# A nanobody against a helix-turn-helix protein from Denitrovibrio acetiphilus

The surface this nanobody covers is a largely hydrophobic patch of helices and connecting loops, bordered by acidic and basic side chains. It belongs to a helix-turn-helix type 11 domain-containing protein from Denitrovibrio acetiphilus.

Target sequence: MEKAERNIIVNEYYEPSKPDFMDKKRLAEELCVSTQTIDNFVKSMKFKEEVHYIREKRILRFYYPQIRKDFAPKLASL

Starting nanobody: QVQLQESGGGLVQAGGSLRLSCAASGNTSGILSVGWYRQAPGKEREFVAGIFLSSTDYADSVKGRFTISRDNAKNTVYLQMNSLKPEDTAVYYCAAFDYLYFERYWGQGTQVTVSS

Here is the predicted structure of the unmutated complex.
């Protein structure tokens, strides 16, 4: 009982909820791309400052809910 | 829904090679990115190699030794790992992202152990 229930609980807690703000590495992992691809999205203005991310000095913090809203056309359109 | 299944992991001596496979099933029409990640005990999961559209990228630590490729007819992505080092020991995960529904899928992982 104890070991089996503990294993099940560990598996359930191993899938944490997504944070609203993500650094570049975490966002790249979420989208299954390299951080270079995230950089390219920023450089090409696919991700826009003060919409999809904020700049705190030299660090970018990405706002996942807005990225999801703007880049999931099936969800956003319907 | 997409289901990912890794295979090809195992025990190998340093300097050896392994080829990992990631077979995808289900509706893959929205999958534009697929990649390999790895996690060693006590470390954060890290990017290894990925394909986004027609572009490939690699972590610096594996560049020149690992090659990612895909076979679209089989819905399968491969990771050819050459010149393996003990530092490559980890569970390797395949991941894919569906851009139509904005969802990420993970495989269950395959253990790679490189003995010195």

Residues are numbered sequentially along each chain, without an antibody numbering scheme. All structures and outcomes here come from computational prediction, and none is a laboratory measurement.

At the start, the binder's framework residues Y37, F47 and W106 lie against target E29 and C32 to S34, while its E44 and R45 form salt bridges with target K25 and E29. In CDR3, F97 covers target E30 to C32, and F102 reaches across to the target helix carrying R68. Each round mutates the parent, meaning the best design so far.

## Round 1: F97Y/Y99T/F102L

For F97Y/Y99T/F102L, all in CDR3, the predicted effect is negative. In the parent, F97 and F102 both lean on target L31, with F102 extending to Y64, I67, R68, F71 and A72, while Y99 only grazes the target. The variant has no reliable pose. Adding a hydroxyl to one ring and removing two others may disrupt this packing, but the contributions cannot be separated. The starting design remains the parent.

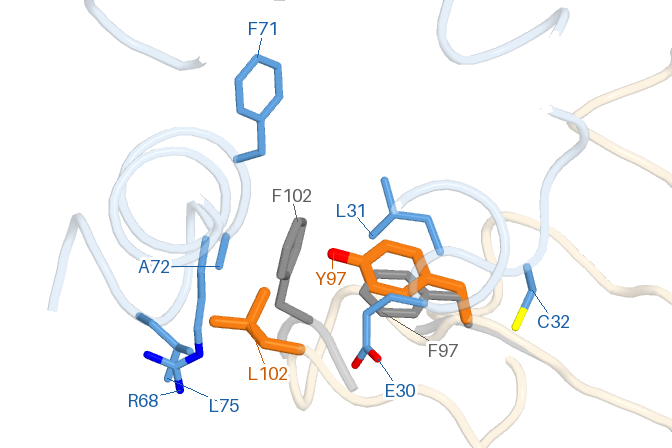
F102L and F97Y laid onto the parent's pose near target L31, R68 and F71, with old side chains gray, new ones orange and target residues blue. The close-ups each come from a single predicted structure, whose polar contacts are dashed; the discussion ignores those that don't recur across predictions.

## Round 2: L53E

L53E, in CDR2, is expected to enhance affinity. Neither side chain touches the target consistently. Elsewhere, binder A95 loses its packing on target C32, and F102 loses target F71. The contacts do not explain the gain, although glutamate generally suits a water-exposed site better than leucine. L53E is carried forward.

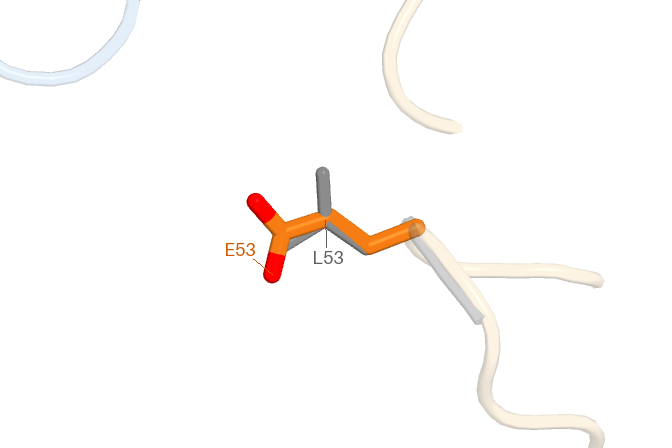
L53E, with the old binder laid onto the new pose and no target residue close enough to draw.

## Round 3: F52L/A96M

The predicted effect of F52L/A96M is positive. In CDR2, the smaller L52 keeps target V33 but gives up F41, while position 96 in CDR3 only brushes target C32 either way. Binder Y37 and R45 gain hydrogen bonds involving target A28 and K25, as D57, F97 and Y99 shed some packing. The binder may be settling differently, but neither mutation can be credited alone. Both join the parent.

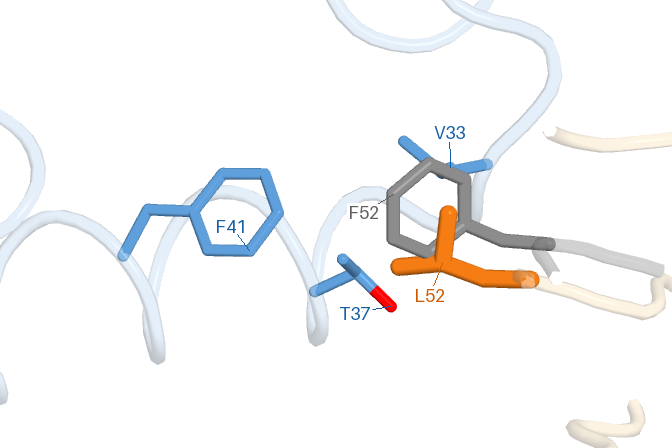
F52L beside target V33, T37 and F41.

## Round 4: M96A/Y101R

M96A/Y101R is expected to reduce affinity. Position 96 stays at the fringe of target C32. In CDR3, Y101 lightly touches target R68 and L75, whereas R101 finds no lasting partner. Binder R104 gains a salt bridge with target E29, but Y37 loses its hydrogen bonds to the backbone of target A28 and V33, which may contribute to the decline. The parent is unchanged.

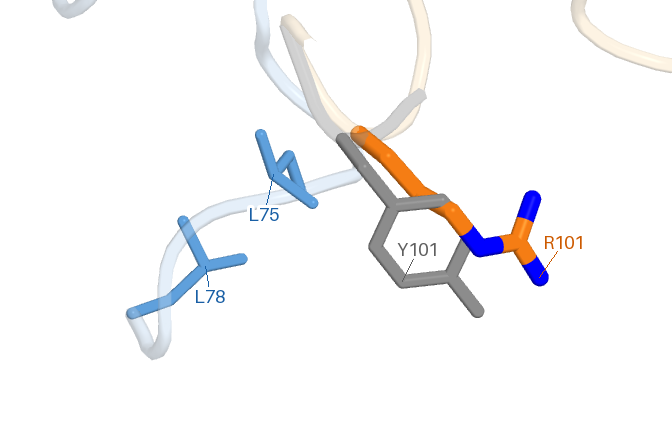
Y101R near target L75 and L78.

## Round 5: A95P/Y101F

With A95P/Y101F, the predicted effect is strongly negative. P95 packs on target C32 more fully than alanine does, F101 still skims target R68, and binder E103 loses a salt bridge with target K18. Proline lacks a backbone NH and could distort the strand entering CDR3, though it is not tested alone. Neither mutation is kept.

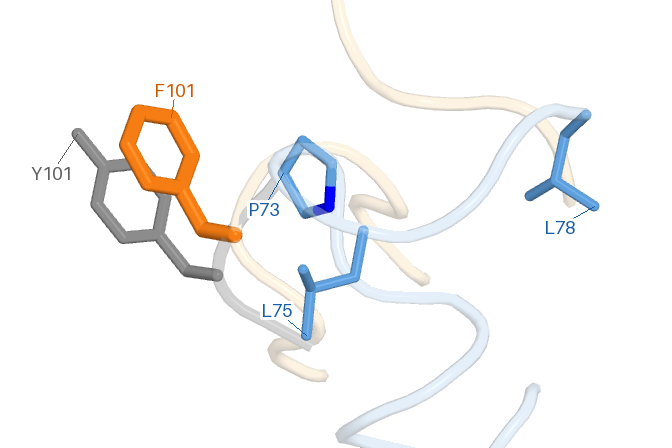
Y101F near target P73, L75 and L78.

## Round 6: R104K

On its own, R104K in CDR3 is expected to reduce affinity. Arginine forms salt bridges with target E15 and E30, despite lying near the like-charged target R26. Lysine keeps the packing on target E30 and C32 but makes neither bridge. Losing those charge pairs plausibly explains the cost in this parent, which retains arginine.

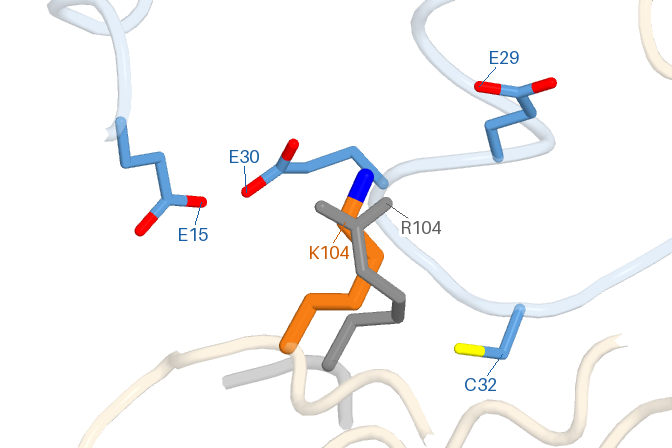
R104K among target E15, E29, E30 and C32.

## Round 7: M96A/F102E/R104K

M96A/F102E/R104K has a positive predicted effect. A96 remains marginal to the interface. E102 abandons the broad hydrophobic contact of phenylalanine, lying instead along target R68 and K69 and forming a salt bridge with R68. This time K104 does pair with target E30.

Meanwhile, L32 in the binder's CDR1 settles onto target F71, A72 and P73, and the hydrogen bonds from binder Y37 and R45 disappear. The interface appears to rearrange, with CDR1 covering some of the surface that F102 vacates. All three mutations pass into the new parent.

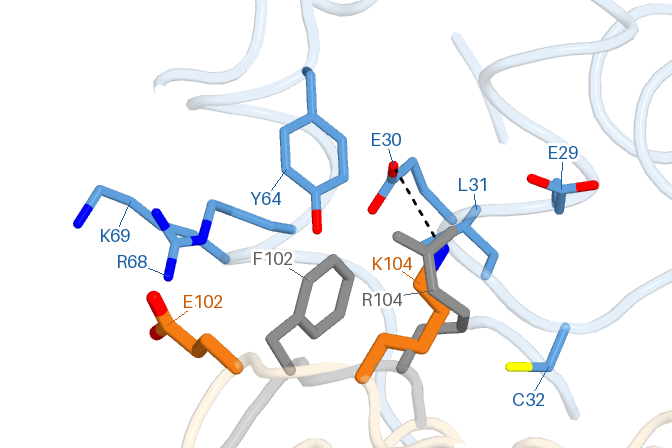
F102E and R104K with target E30, C32, R68 and K69.

## Round 8: G35T/K104I

G35T/K104I is expected to reduce affinity sharply. In the parent, G35 of CDR1 sits just at the edge of target C32, and K104 pairs with target E30. The variant cannot be placed with confidence. Threonine may crowd a tight spot, and isoleucine cannot form the salt bridge, so either could be responsible. Both are discarded.

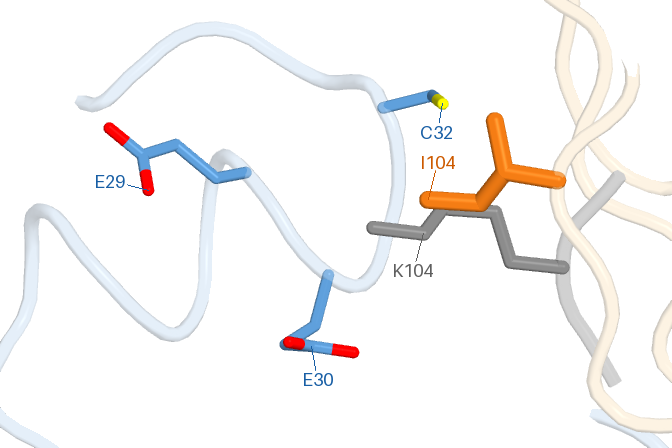
K104I beside target E29, E30 and C32.

## Round 9: L100R

The predicted effect of L100R, in CDR3, is strongly negative. L100 has no persistent target contact, yet the variant loses a dependable pose. The contacts offer no explanation, and the parent stays as it is.

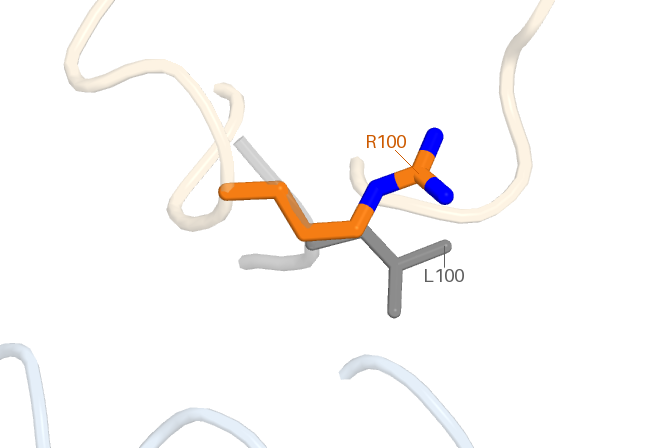
L100R, with no target residue close enough to draw.

## Round 10: S54T/E102F

A large reduction in affinity is expected from S54T/E102F. Position 54 in CDR2 stays clear of the target. F102 regains its hydrophobic contacts, from target L31 to F71 and A72, and binder F97 and L100 add packing. However, the salt bridge with target R68 goes, and binder L32 leaves target F71, A72 and P73. This suggests that F102 and L32 compete for that surface. The variant is dropped.

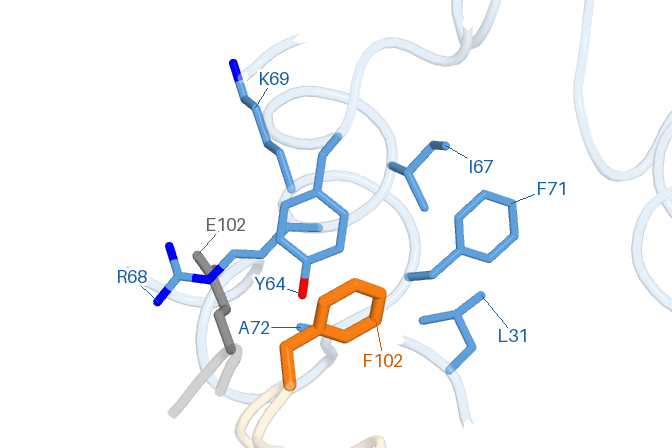
E102F among target L31, Y64, R68, F71 and A72.

## Round 11: L100R/Y101R

Together, L100R/Y101R are expected to enhance affinity. Neither CDR3 position holds a steady target contact before or after, so the contacts leave this unexplained. L100R alone fares badly in this same parent, and Y101R appears in the unfavorable round 4. An effect on loop shape that depends on neighboring residues is one possibility. Both arginines are carried forward.

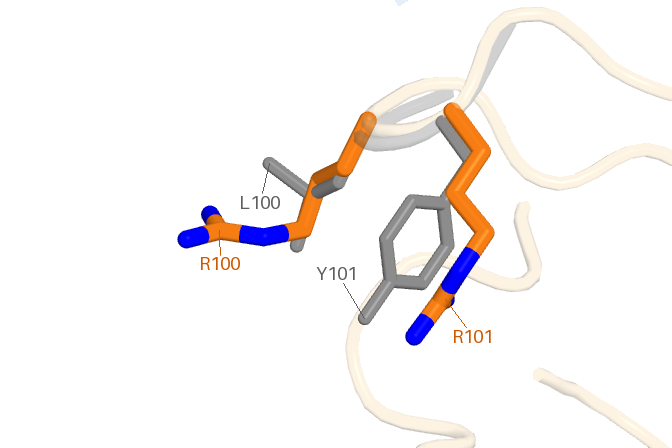
Y101R and L100R, with no target residue close enough to draw.

## Round 12: S33L

For S33L in CDR1, the predicted effect is strongly negative. Serine donates a hydrogen bond to the backbone of target L31 and fits against target C32 and F71. With leucine, no convincing pose emerges. Its side chain cannot make that bond and is probably too bulky for the space. The parent keeps serine.

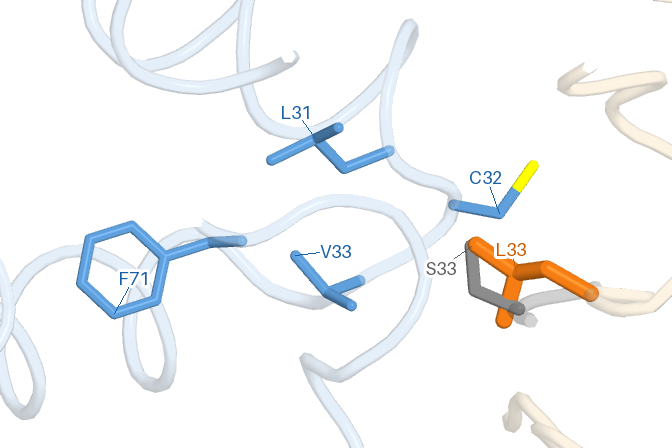
S33L beside target L31, C32, V33 and F71.

## Round 13: F97Y/E102N

F97Y/E102N is expected to reduce affinity substantially. The parent's F97 rests on target L31, R68 and F71, and its E102 pairs with R68. The variant's placement is uncertain. Asparagine removes the complementary charge, while tyrosine may push a hydroxyl into a mostly nonpolar site. F97Y also features in the unfavorable round 1, but never appears alone. Neither mutation is retained.

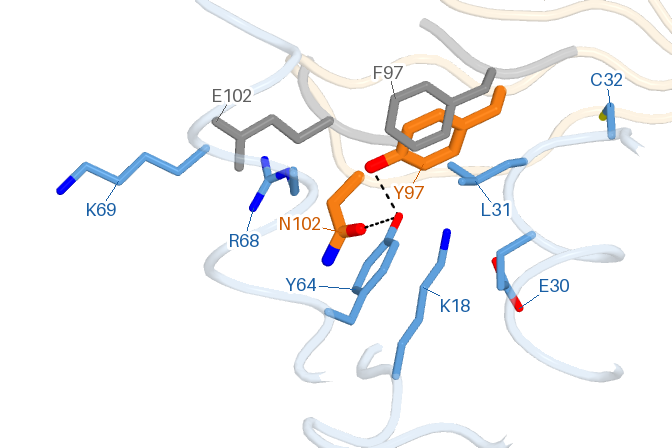
F97Y and E102N near target L31, Y64, R68 and K69.

## Round 14: E102F/K104R

Restoring two starting residues with E102F/K104R has a strongly negative predicted effect. R104 keeps the salt bridge with target E30 but sits near target R26. F102 again trades the salt bridge with target R68 for hydrophobic packing, and binder L32 again leaves target F71, A72 and P73. The repeat of round 10 points toward position 102 as the likely cause. The parent stands.

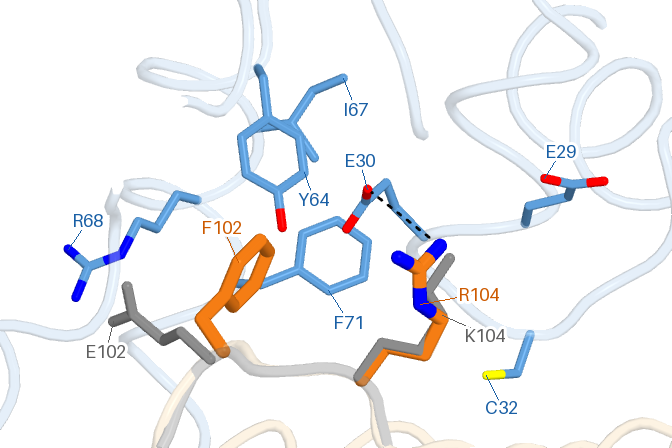
E102F and K104R near target E30, R68 and F71, with the old binder laid onto the new pose.

## Round 15: L32Y/E53M

L32Y/E53M is expected to reduce affinity greatly. In the parent, L32 covers target F71, A72 and P73, and E53 now touches target A76. No well-defined pose remains after the mutations. Tyrosine may be too large for the leucine's site, though a contribution from methionine cannot be excluded. The pair is set aside.

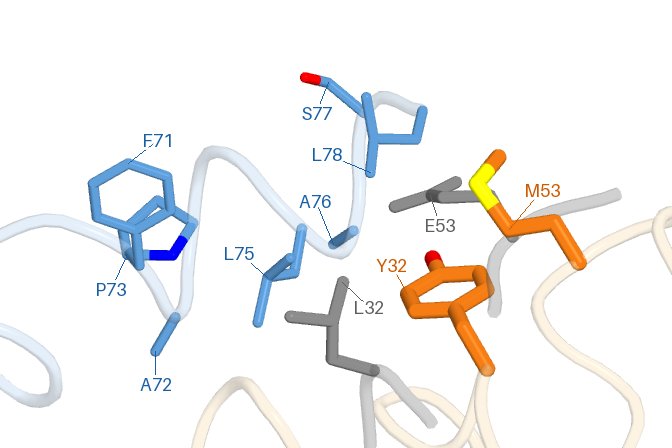
L32Y and E53M near target F71, A72, P73 and A76.

## Round 16: D57F/Y99D

The predicted effect of D57F/Y99D is strongly negative. D57 in CDR2 hydrogen-bonds to target S34, and Y99 lies on target A72 and P73. The variant has no trustworthy pose. Both swaps look mismatched: a nonpolar ring replaces a hydrogen-bond acceptor, and a charge replaces a ring on a nonpolar surface. Neither is adopted.

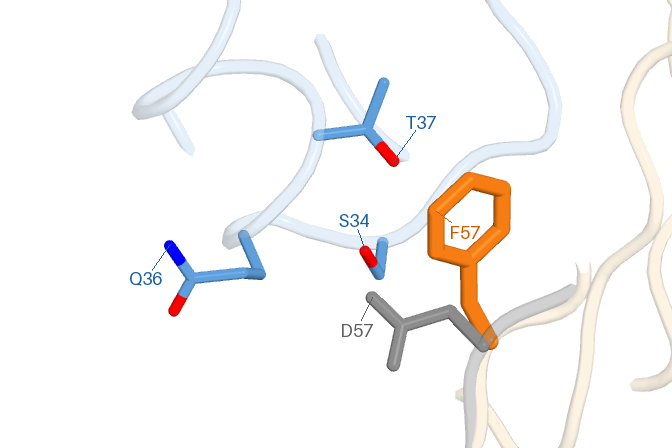
D57F laid onto the parent's pose near target S34, Q36 and T37.

## The final design

The best design is the one from round 11, carrying F52L/L53E/L100R/Y101R/F102E/R104K. Its interface is modelled with confidence, and its predicted affinity is far better than that of the start.

Final nanobody: QVQLQESGGGLVQAGGSLRLSCAASGNTSGILSVGWYRQAPGKEREFVAGILESSTDYADSVKGRFTISRDNAKNTVYLQMNSLKPEDTAVYYCAAFDYRREEKYWGQGTQVTVSS

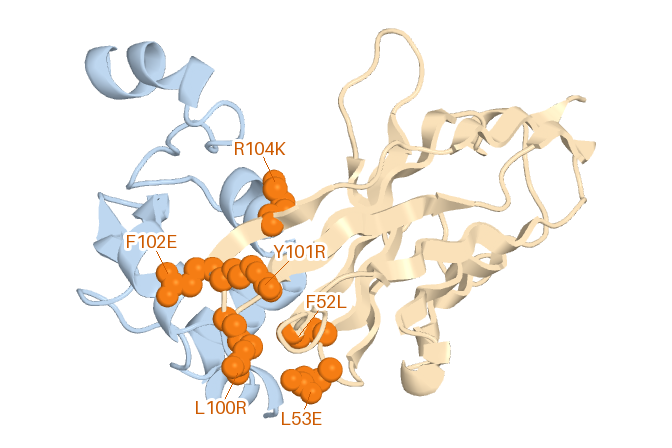
The final complex, with the target pale blue, the binder pale orange and side chains that differ from the start as orange spheres.

## What this target wants from a binder

The predictions favor hydrophobic cover for the patch around target L31, F41 and F71 to P73, supplied by binder L32, L52, F97 and Y99. In its midst, they favor a small hydrogen-bond donor at binder position 33, directed at the backbone of target L31.

Around the rim, they favor complementary charge: binder E102 against target R68, and K104 against target E30. Binder D57 hydrogen-bonds to target S34. The framework contributes too, with E44 and R45 pairing with target K25 and E29, and aromatic Y37, F47 and W106 covering target E29, V33 and S34. These framework positions are never varied, so their importance is inferred from contacts alone.

The predictions disfavor leucine at binder position 33, and phenylalanine at 102 once L32 occupies the neighboring surface. Tyrosine at 32 or 97, threonine at 35, proline at 95 and the loss of charge at 57, 102 or 104 also warrant caution, although each is seen only alongside other mutations. Finally, R104K and L100R are each unfavorable alone yet part of a favorable combination, so a mutation is best judged together with its neighbors.